Student: The target is a methyltransferase FkbM domain-containing protein from Sphingomonadales: MDYSSSWIMRVRRIGQRLGILRPLQRAYRTLFRIDYEQAFDSALKTAIQPGDTVWDVGANVGHYAPQFAAWVGPGGKVIAFEPSPSSLPDLRAAVDGIDNVVVEEIALSNENGEADFFLSTDGASANEGLSDVGSDTGMVGQMVKVRRGDALADRYPPNVVKIDVEGFEFEAVEGLGDVLRSPSLRTVAIEVHFQTLARRGRADVPKRLTQTLKASGFRLRWTDPSHLMATRN

The starting binder is a nanobody: QLQLQESGPGLVKPSETLSLTCTVSGGSVMDQGISWGWIRQPPGKGLEWIGHIFGNTFRKYEPSLENRVTISVDTSKNQFSLKLSSVTAADTAVYYCARWDHPNGDLHRGQGTLVTVSS

Predicted structure:
């Protein structure tokens, strides 16, 4: 029986696409998810030093900003960038009474100006963003301020930039041309949304992100399949 | 056509190191968004995850094995490997190399190779 026979190739292809692999996939995702959060948070804590300026790009409801504020201490500062009207009240509540956090109601991207930011009318914020994909029923556009990160660099020169912008990671990084060349910037941490990027026809973005950061002198390390740490001396 | 092919000795003596190689064709071990790893199935038992590597920098191993296991990548040969040290009869299993495609949410494995640990 020939090893190259078509039935062997069909069996392999069937095993890839059918439910034979689904129990492994579910168990694998669960285990990875637990480990991912701890590993990434530990890497951020190691990268952030007392006295740093940290940019929390896509701060959302403030999961990280209070922690960053504690780690940088009273001599440091956190700039939380969040454009979403649905997230901003929770973000401001999360950092209420924390003196070293500045909230900027700005989407960091590759252009300066204003743009439609699409909100879910059913309260699901996971699909909110600068894309017009939500212009149909169930999404409402609202104008938000858009800035290149470079436009904010003189006011808030960062040592660490954390980016989680739900599929717009490359645009955010494109707007950091001067910031990426700044000698004060030691670390860029990015949550890479592989499935979201693939669904939007942007599966090339992770490669472009890694190429851009390497060209700026960063060494790259994945703390897990979702989080990229770029560091340099 | 993506293919994963296990290779290595089918018989390993107790206390020695089990060493397997997975040759990747129809794809690259450097492809973005892909985890490469190893699974095994001991006789009469379910599948056990051994460990994986992502982006050639992230490694995660099954806690009970992590002191004995190493997964590594050889980009020049488009291969990744498993070394499991200090083997015992409990390490007798069918070993599969595996590829997790994070963009598509798919898992692919090779055909498997039996490794027997015996004197």
């Amino acid at each position: 029986m020939d090893y190259s026979s078509s039935w062997i190739m069909r069996v392999r292809r069937i095993g890839q696409r059918l439910g034979i692999l689904r129990p492994l996939q579910r168990a694998y995702r669960t285990l990875f998810r637990i480990d991912y959060e701890q590993a990434f948070d530990s890497a951020l804590k190691t990268a952030i030093q007392p006295g740093d300026t940290v940019w929390d790009v896509g701060a959302n409801v403030g999961h990280y900003a209070p922690q960053f504020a504690a780690w940088v201490g009273p001599g440091g500062k956190v700039i939380a960038f969040e454009p979403s009207p649905s997230s901003l009240p929770d973000l401001r509540a999360a950092v209420d009474g924390i003196d070293n956090v500045v909230v900027e109601e700005i989407a960091l991207s590759n252009e300066n100006g204003e743009a439609d930011f699409f909100l879910s009318t059913d309260g699901a914020s996971a699909n909110e963003g600068l894309s017009d994909v939500g212009s149909d029923t169930g999404m409402v556009g609202q104008m938000v301020k858009v800035r290149r990160g470079d436009a904010l660099a003189d006011r808030y020169p960062p040592n660490v930039v954390k980016i989680d912008v739900e599929g717009f990671e490359f645009e955010a990084v494109e707007g950091l041309g001067d910031v990426l060349r700044s000698p004060s910037l030691r670390t860029v941490a990015i949550e890479v949304h592989f499935q979201t990027l693939a669904r939007r026809g942007r599966a090339d973005v992770p490669k472009r992100l890694t190429q851009t950061l390497k060209a700026s002198g960063f060494r790259l390390r994945w703390t897990d399949p979702s989080h990229l740490m770029a560091t340099r001396n | 056509q993506l293919q994963l092919q296990e290779s290595g000795p089918g018989l390993v003596k107790p206390s020695e190191t089990l060493s397997l190689t997975c040759t990747v064709s129809g794809g690259s071990v450097m492809d973005q968004g892909i985890s490469w790893g190893w699974i095994r199935q001991p006789p009469g038992k379910g599948l056990e995850w051994i460990g994986h590597i992502f982006g050639n920098t992230f490694r995660k191993y099954e806690p009970s094995l992590e002191n004995r296991v190493t997964i590594s990548v050889d980009t020049s040969k488009n291969q990744f490997s498993l070394k499991l040290s200090s083997v015992t009869a409990a390490d007798t299993a069918v070993y599969y190399c595996a590829r997790w495609d994070h963009p598509n949410g798919d898992l692919h494995r090779g055909q498997g190779t039996l490794v027997t640990v015996s004197s």

Where do they meet?

Tutor: The site includes the target's helical residues L24, Y28, R29, F32 and F194, a strand from L220 to D224, and the loop residue P225. Numbering is sequential along each chain, not an antibody scheme. The structures and binding outcomes are all predictions, with no measurements behind them.

Student: The binder's K60, in CDR2, forms a salt bridge with target D35. What does K60→L do?

Tutor: Predicted binding is weaker, and the variant cannot be placed reliably on the target. Leucine has no charge to pair with D35, which may be the cost. The start remains the incumbent, our best design so far.

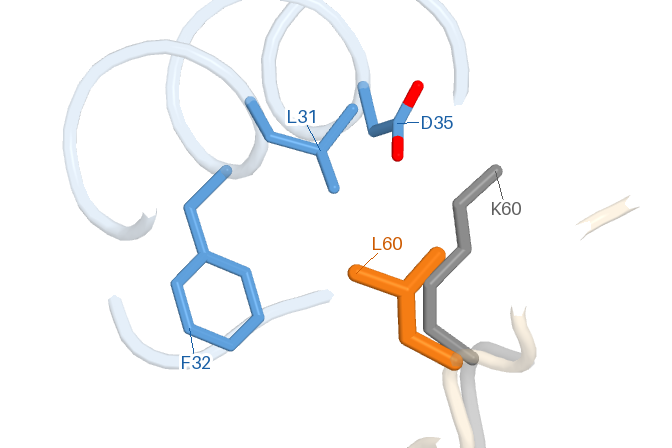
K60→L is overlaid on the earlier pose near target L31, F32 and D35, with the old side chain gray, the new one orange and target residues blue. Dashes in these pictures mark polar contacts in a single prediction; a bond that most other predictions lack is treated as absent in the text.

Student: G55 in CDR2 only grazes target W222. How does G55→V fare?

Tutor: It gives a poorer predicted binder, so glycine stays. The modelled pose is too uncertain to read contacts from. Valine may be too bulky here, or the loop may need a backbone shape that glycine adopts more easily.

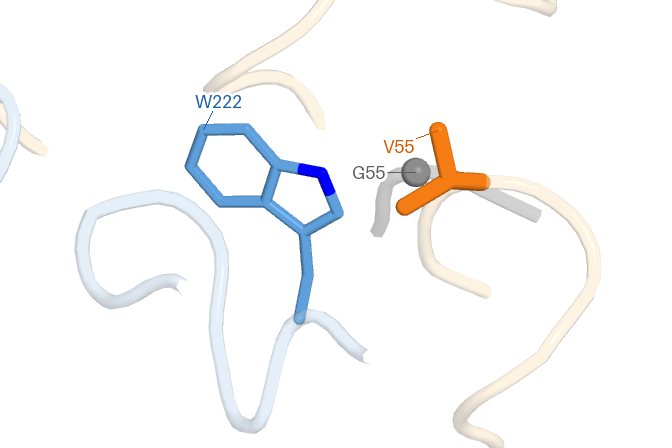
G55→V is shown beside target W222.

Student: In CDR3, W100 rests against target Y28 and R29. What about W100→Y?

Tutor: This variant is predicted to bind better and becomes the incumbent. Y100 meets target Y28 and F32. As the pose shifts, binder I39 reaches target Y28, F58 reaches Y36, and H102 reaches F32. The smaller ring plausibly lets the nanobody settle against this aromatic patch.

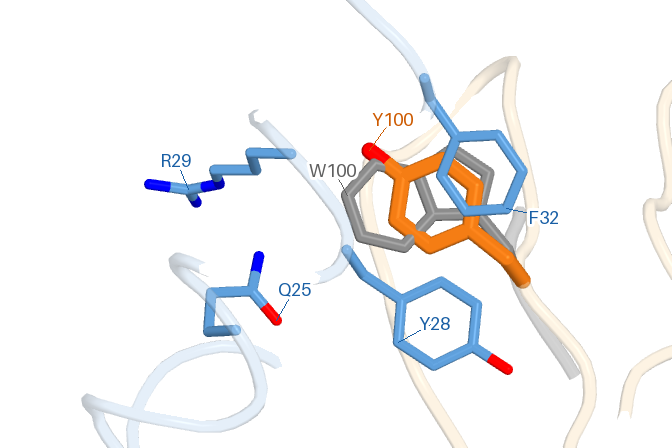
W100→Y is shown with target Q25, Y28, R29 and F32.

Student: P103, further along CDR3, contacts target F194. What happens with P103→F?

Tutor: Predicted binding is much stronger, and the change is carried forward. F103 keeps F194 and extends to target A198, A203 and P206. The binder moves, separating its W49 from target Y28 and its H102 from F32. Covering a nonpolar patch beyond proline's reach probably outweighs those losses.

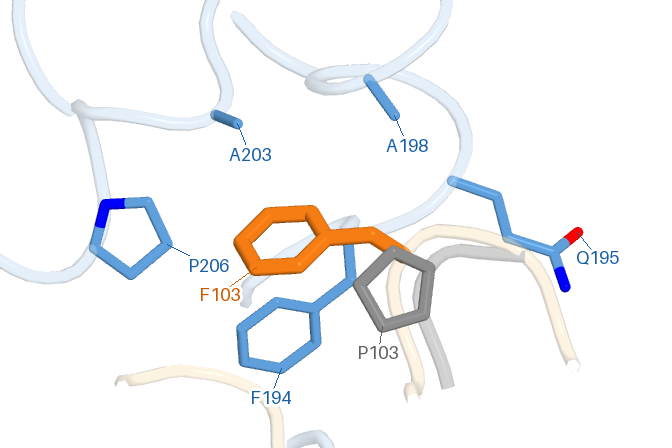
P103→F is shown among target F194, Q195, A198, A203 and P206.

Student: F58 in CDR2 lies along target W222, T223, D224 and P225. And F58→L?

Tutor: That step is computed to be unfavorable, so F58 stays. Leucine keeps the other contacts but loses W222. In the shifted pose, binder T57 also loses its contact with target R221 and its hydrogen bond to the W222 backbone. The ring seems to help hold CDR2 against the strand.

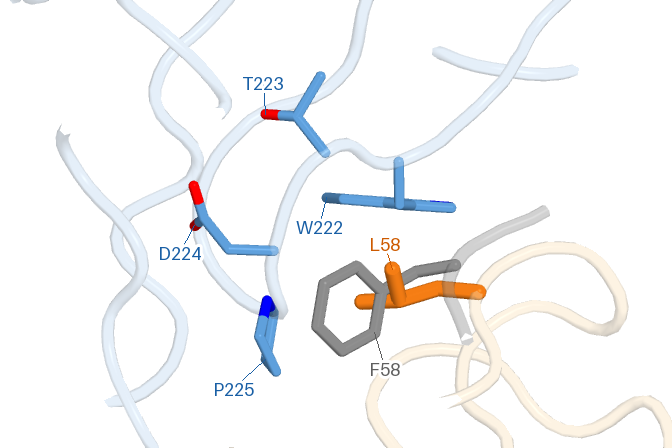
F58→L is shown along target W222, T223, D224 and P225.

Student: G33 in CDR1 makes only glancing contact with target F194. What comes of G33→D?

Tutor: It is predicted to bind far worse and is dropped. No dependable pose emerges, so the reason is a guess: aspartate may force bulk and a charge against a nonpolar surface.

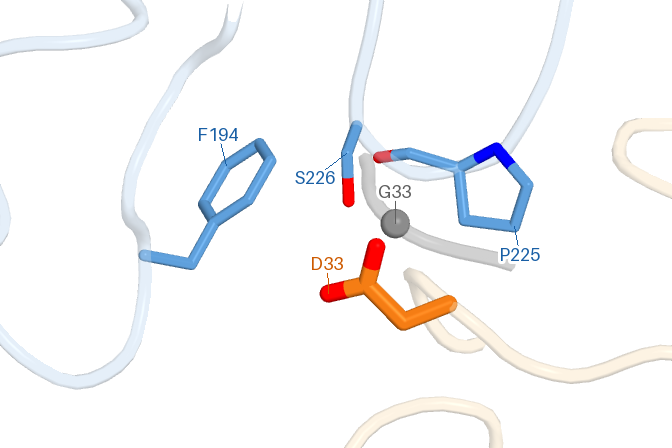
G33→D is shown near target F194, P225 and S226.

Student: Its neighbor Q32 touches target P206 and K207. How does Q32→I compare?

Tutor: The variant is a better predicted binder and takes over as incumbent. I32 keeps only P206, while the pose adjusts and framework L47 gains contact with target L24. A nonpolar side chain may suit the proline ring better, though the benefit could also come from the repositioning.

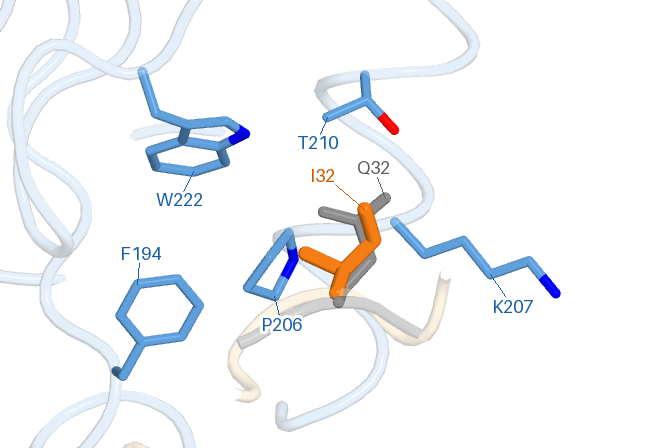
Q32→I is shown with target F194, P206, K207, T210 and W222.

Student: In this incumbent, binder K60 leans on target Y36. What does K60→L do here?

Tutor: It is predicted to be harmless but no help, so lysine stays. The pose shifts, and L60 has no consistent partner. In the starting design this change removed a salt bridge, whereas here there is none to lose. That may explain why the same change fares differently.

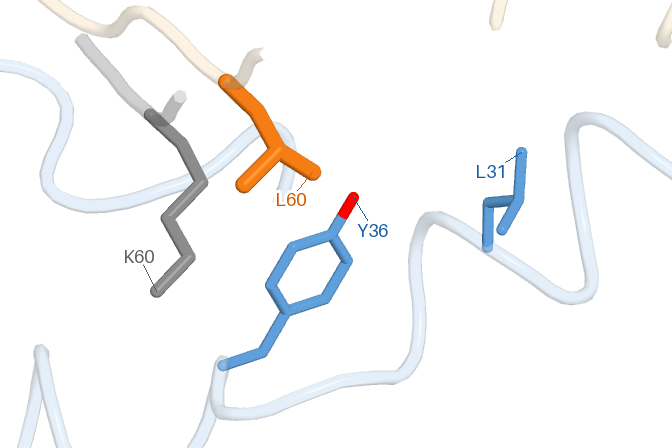
K60→L is shown beside target L31 and Y36.

Student: Binder F103 sits against target F194, A198, A203 and P206. What about F103→Y?

Tutor: Predicted binding is about the same, and F103 is retained. With some movement of the pose, tyrosine keeps those contacts and hydrogen-bonds to the A203 backbone, while binder I32 reaches target F194. The ring probably does the work, since a new hydrogen bond may only replace one made with water.

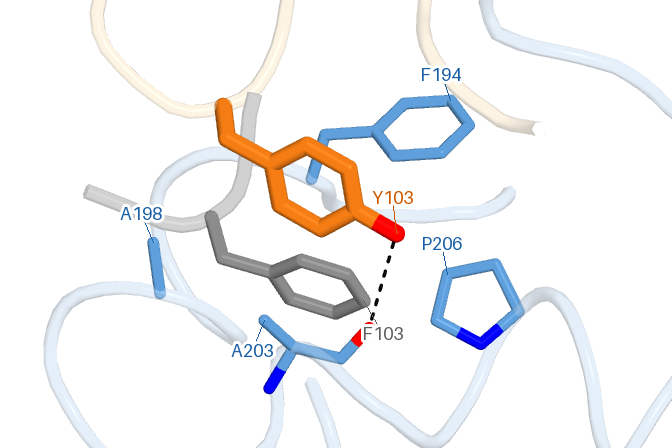
F103→Y is shown among target F194, A198, A203 and P206.

Student: D106 in CDR3 just brushes target Q25. What is the effect of D106→S?

Tutor: The step is computed to be neutral, leaving the incumbent in place. S106 skims target R29, and the altered pose brings binder L107 onto target F32. Neither aspartate nor serine engages the target much, which may be why the swap matters little.

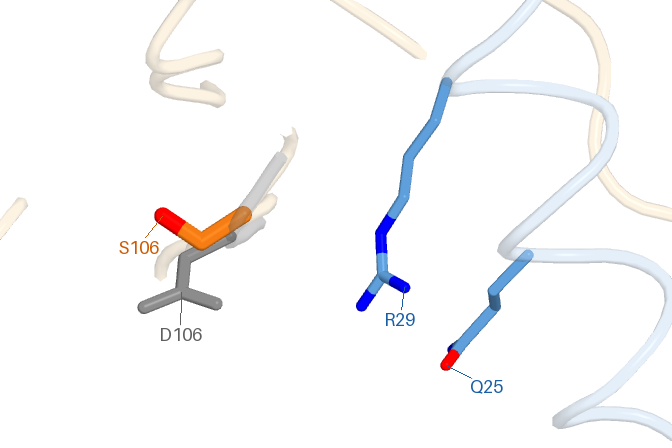
D106→S is shown near target Q25 and R29.

Student: The backbone of binder G105 hydrogen-bonds to target R29. And G105→A?

Tutor: It is predicted to bind about as well, so glycine stays. The pose moves but the bond survives, presumably because it needs no side chain and there is room for a methyl group.

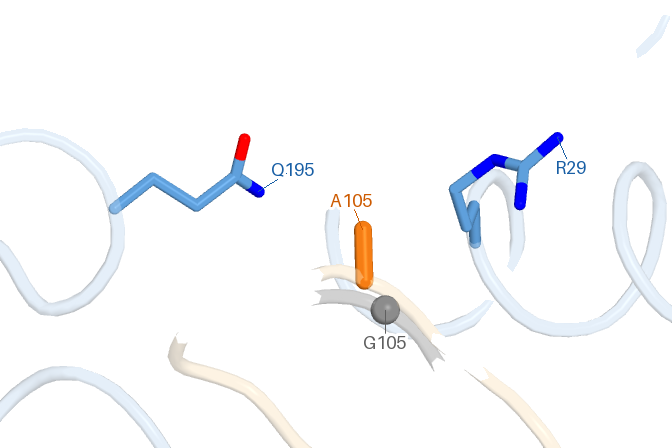
G105→A is shown with target R29 and Q195.

Student: Back in CDR2, F54 nestles against target F194, W222 and P225. What does F54→N give?

Tutor: A much poorer predicted binder, which is set aside. N54 keeps only P225. Binder I32 picks up F194 and W222 in the shifted pose, apparently without compensating. A small polar amide is probably a poor substitute for a ring among these nonpolar side chains.

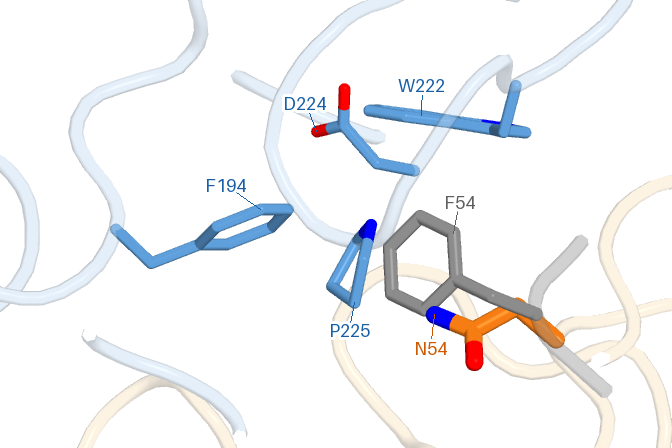
F54→N is shown with target F194, W222, D224 and P225.

Student: H102 in CDR3 now touches target F32, F194 and P225. How does H102→Y fare?

Tutor: Predicted binding is essentially unchanged, and histidine is kept. The pose adjusts, with tyrosine holding the same partners and adding a hydrogen bond to the F32 backbone. Either flat ring seems able to span this space.

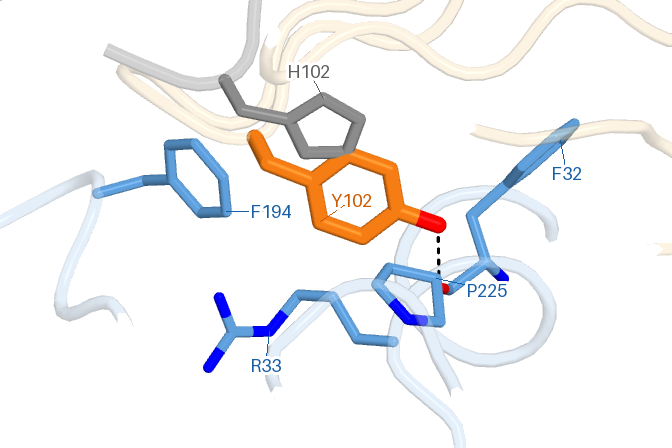
H102→Y is shown among target F32, R33, F194 and P225.

Student: And H102→I, starting from the same histidine contacts?

Tutor: That change is predicted to be very harmful, so H102 stays. Isoleucine keeps target F32 and F194 but loses P225, while the pose shifts and binder L107 meets target L24. Since tyrosine is tolerated, the position likely needs a ring's shape and reach, which a branched aliphatic side chain lacks.

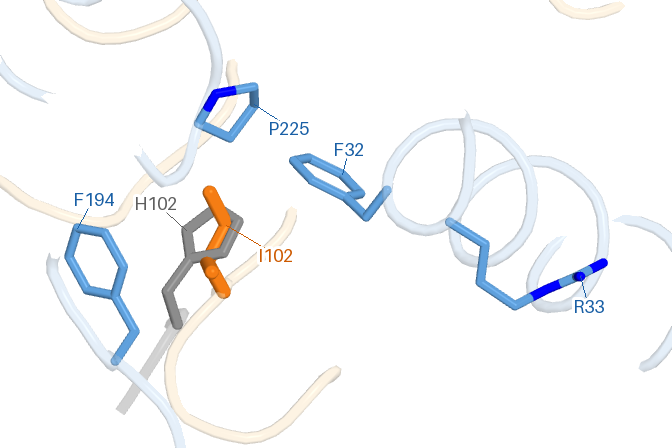
H102→I is shown among target F32, R33, F194 and P225.

Student: Which design ranks highest overall?

Tutor: The one carrying Q32→I/W100→Y/P103→F. It is predicted to bind far better than the start, and its interface is modelled with confidence. Its sequence is: QLQLQESGPGLVKPSETLSLTCTVSGGSVMDIGISWGWIRQPPGKGLEWIGHIFGNTFRKYEPSLENRVTISVDTSKNQFSLKLSSVTAADTAVYYCARYDHFNGDLHRGQGTLVTVSS

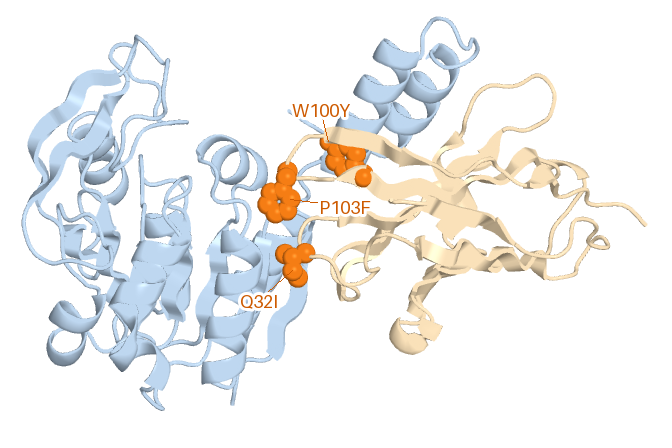
The whole final complex is shown with the target pale blue, the binder pale orange and the side chains from Q32→I/W100→Y/P103→F as orange spheres.

Student: So what does this target want from a binder?

Tutor: The predictions favor rings against its nonpolar surfaces. In CDR3, that means phenylalanine or tyrosine at 103 for target F194, A198, A203 and P206, and histidine or tyrosine at 102 between target F32, F194 and P225. Tyrosine is preferred to tryptophan at 100, beside target F32. In CDR2, F54 and F58 cover target W222 and P225, while T57 hydrogen-bonds to the strand's backbone. In CDR1, isoleucine is favored over glutamine at 32, next to target P206.

Binder positions 105 and 106 tolerate the small residues tried, and 60 accepts leucine where lysine makes no salt bridge. Extra hydrogen bonds from 102 or 103 bring no clear predicted gain. The predictions argue against valine at 55 and leucine at 58, and most strongly against aspartate at 33, asparagine at 54 and isoleucine at 102.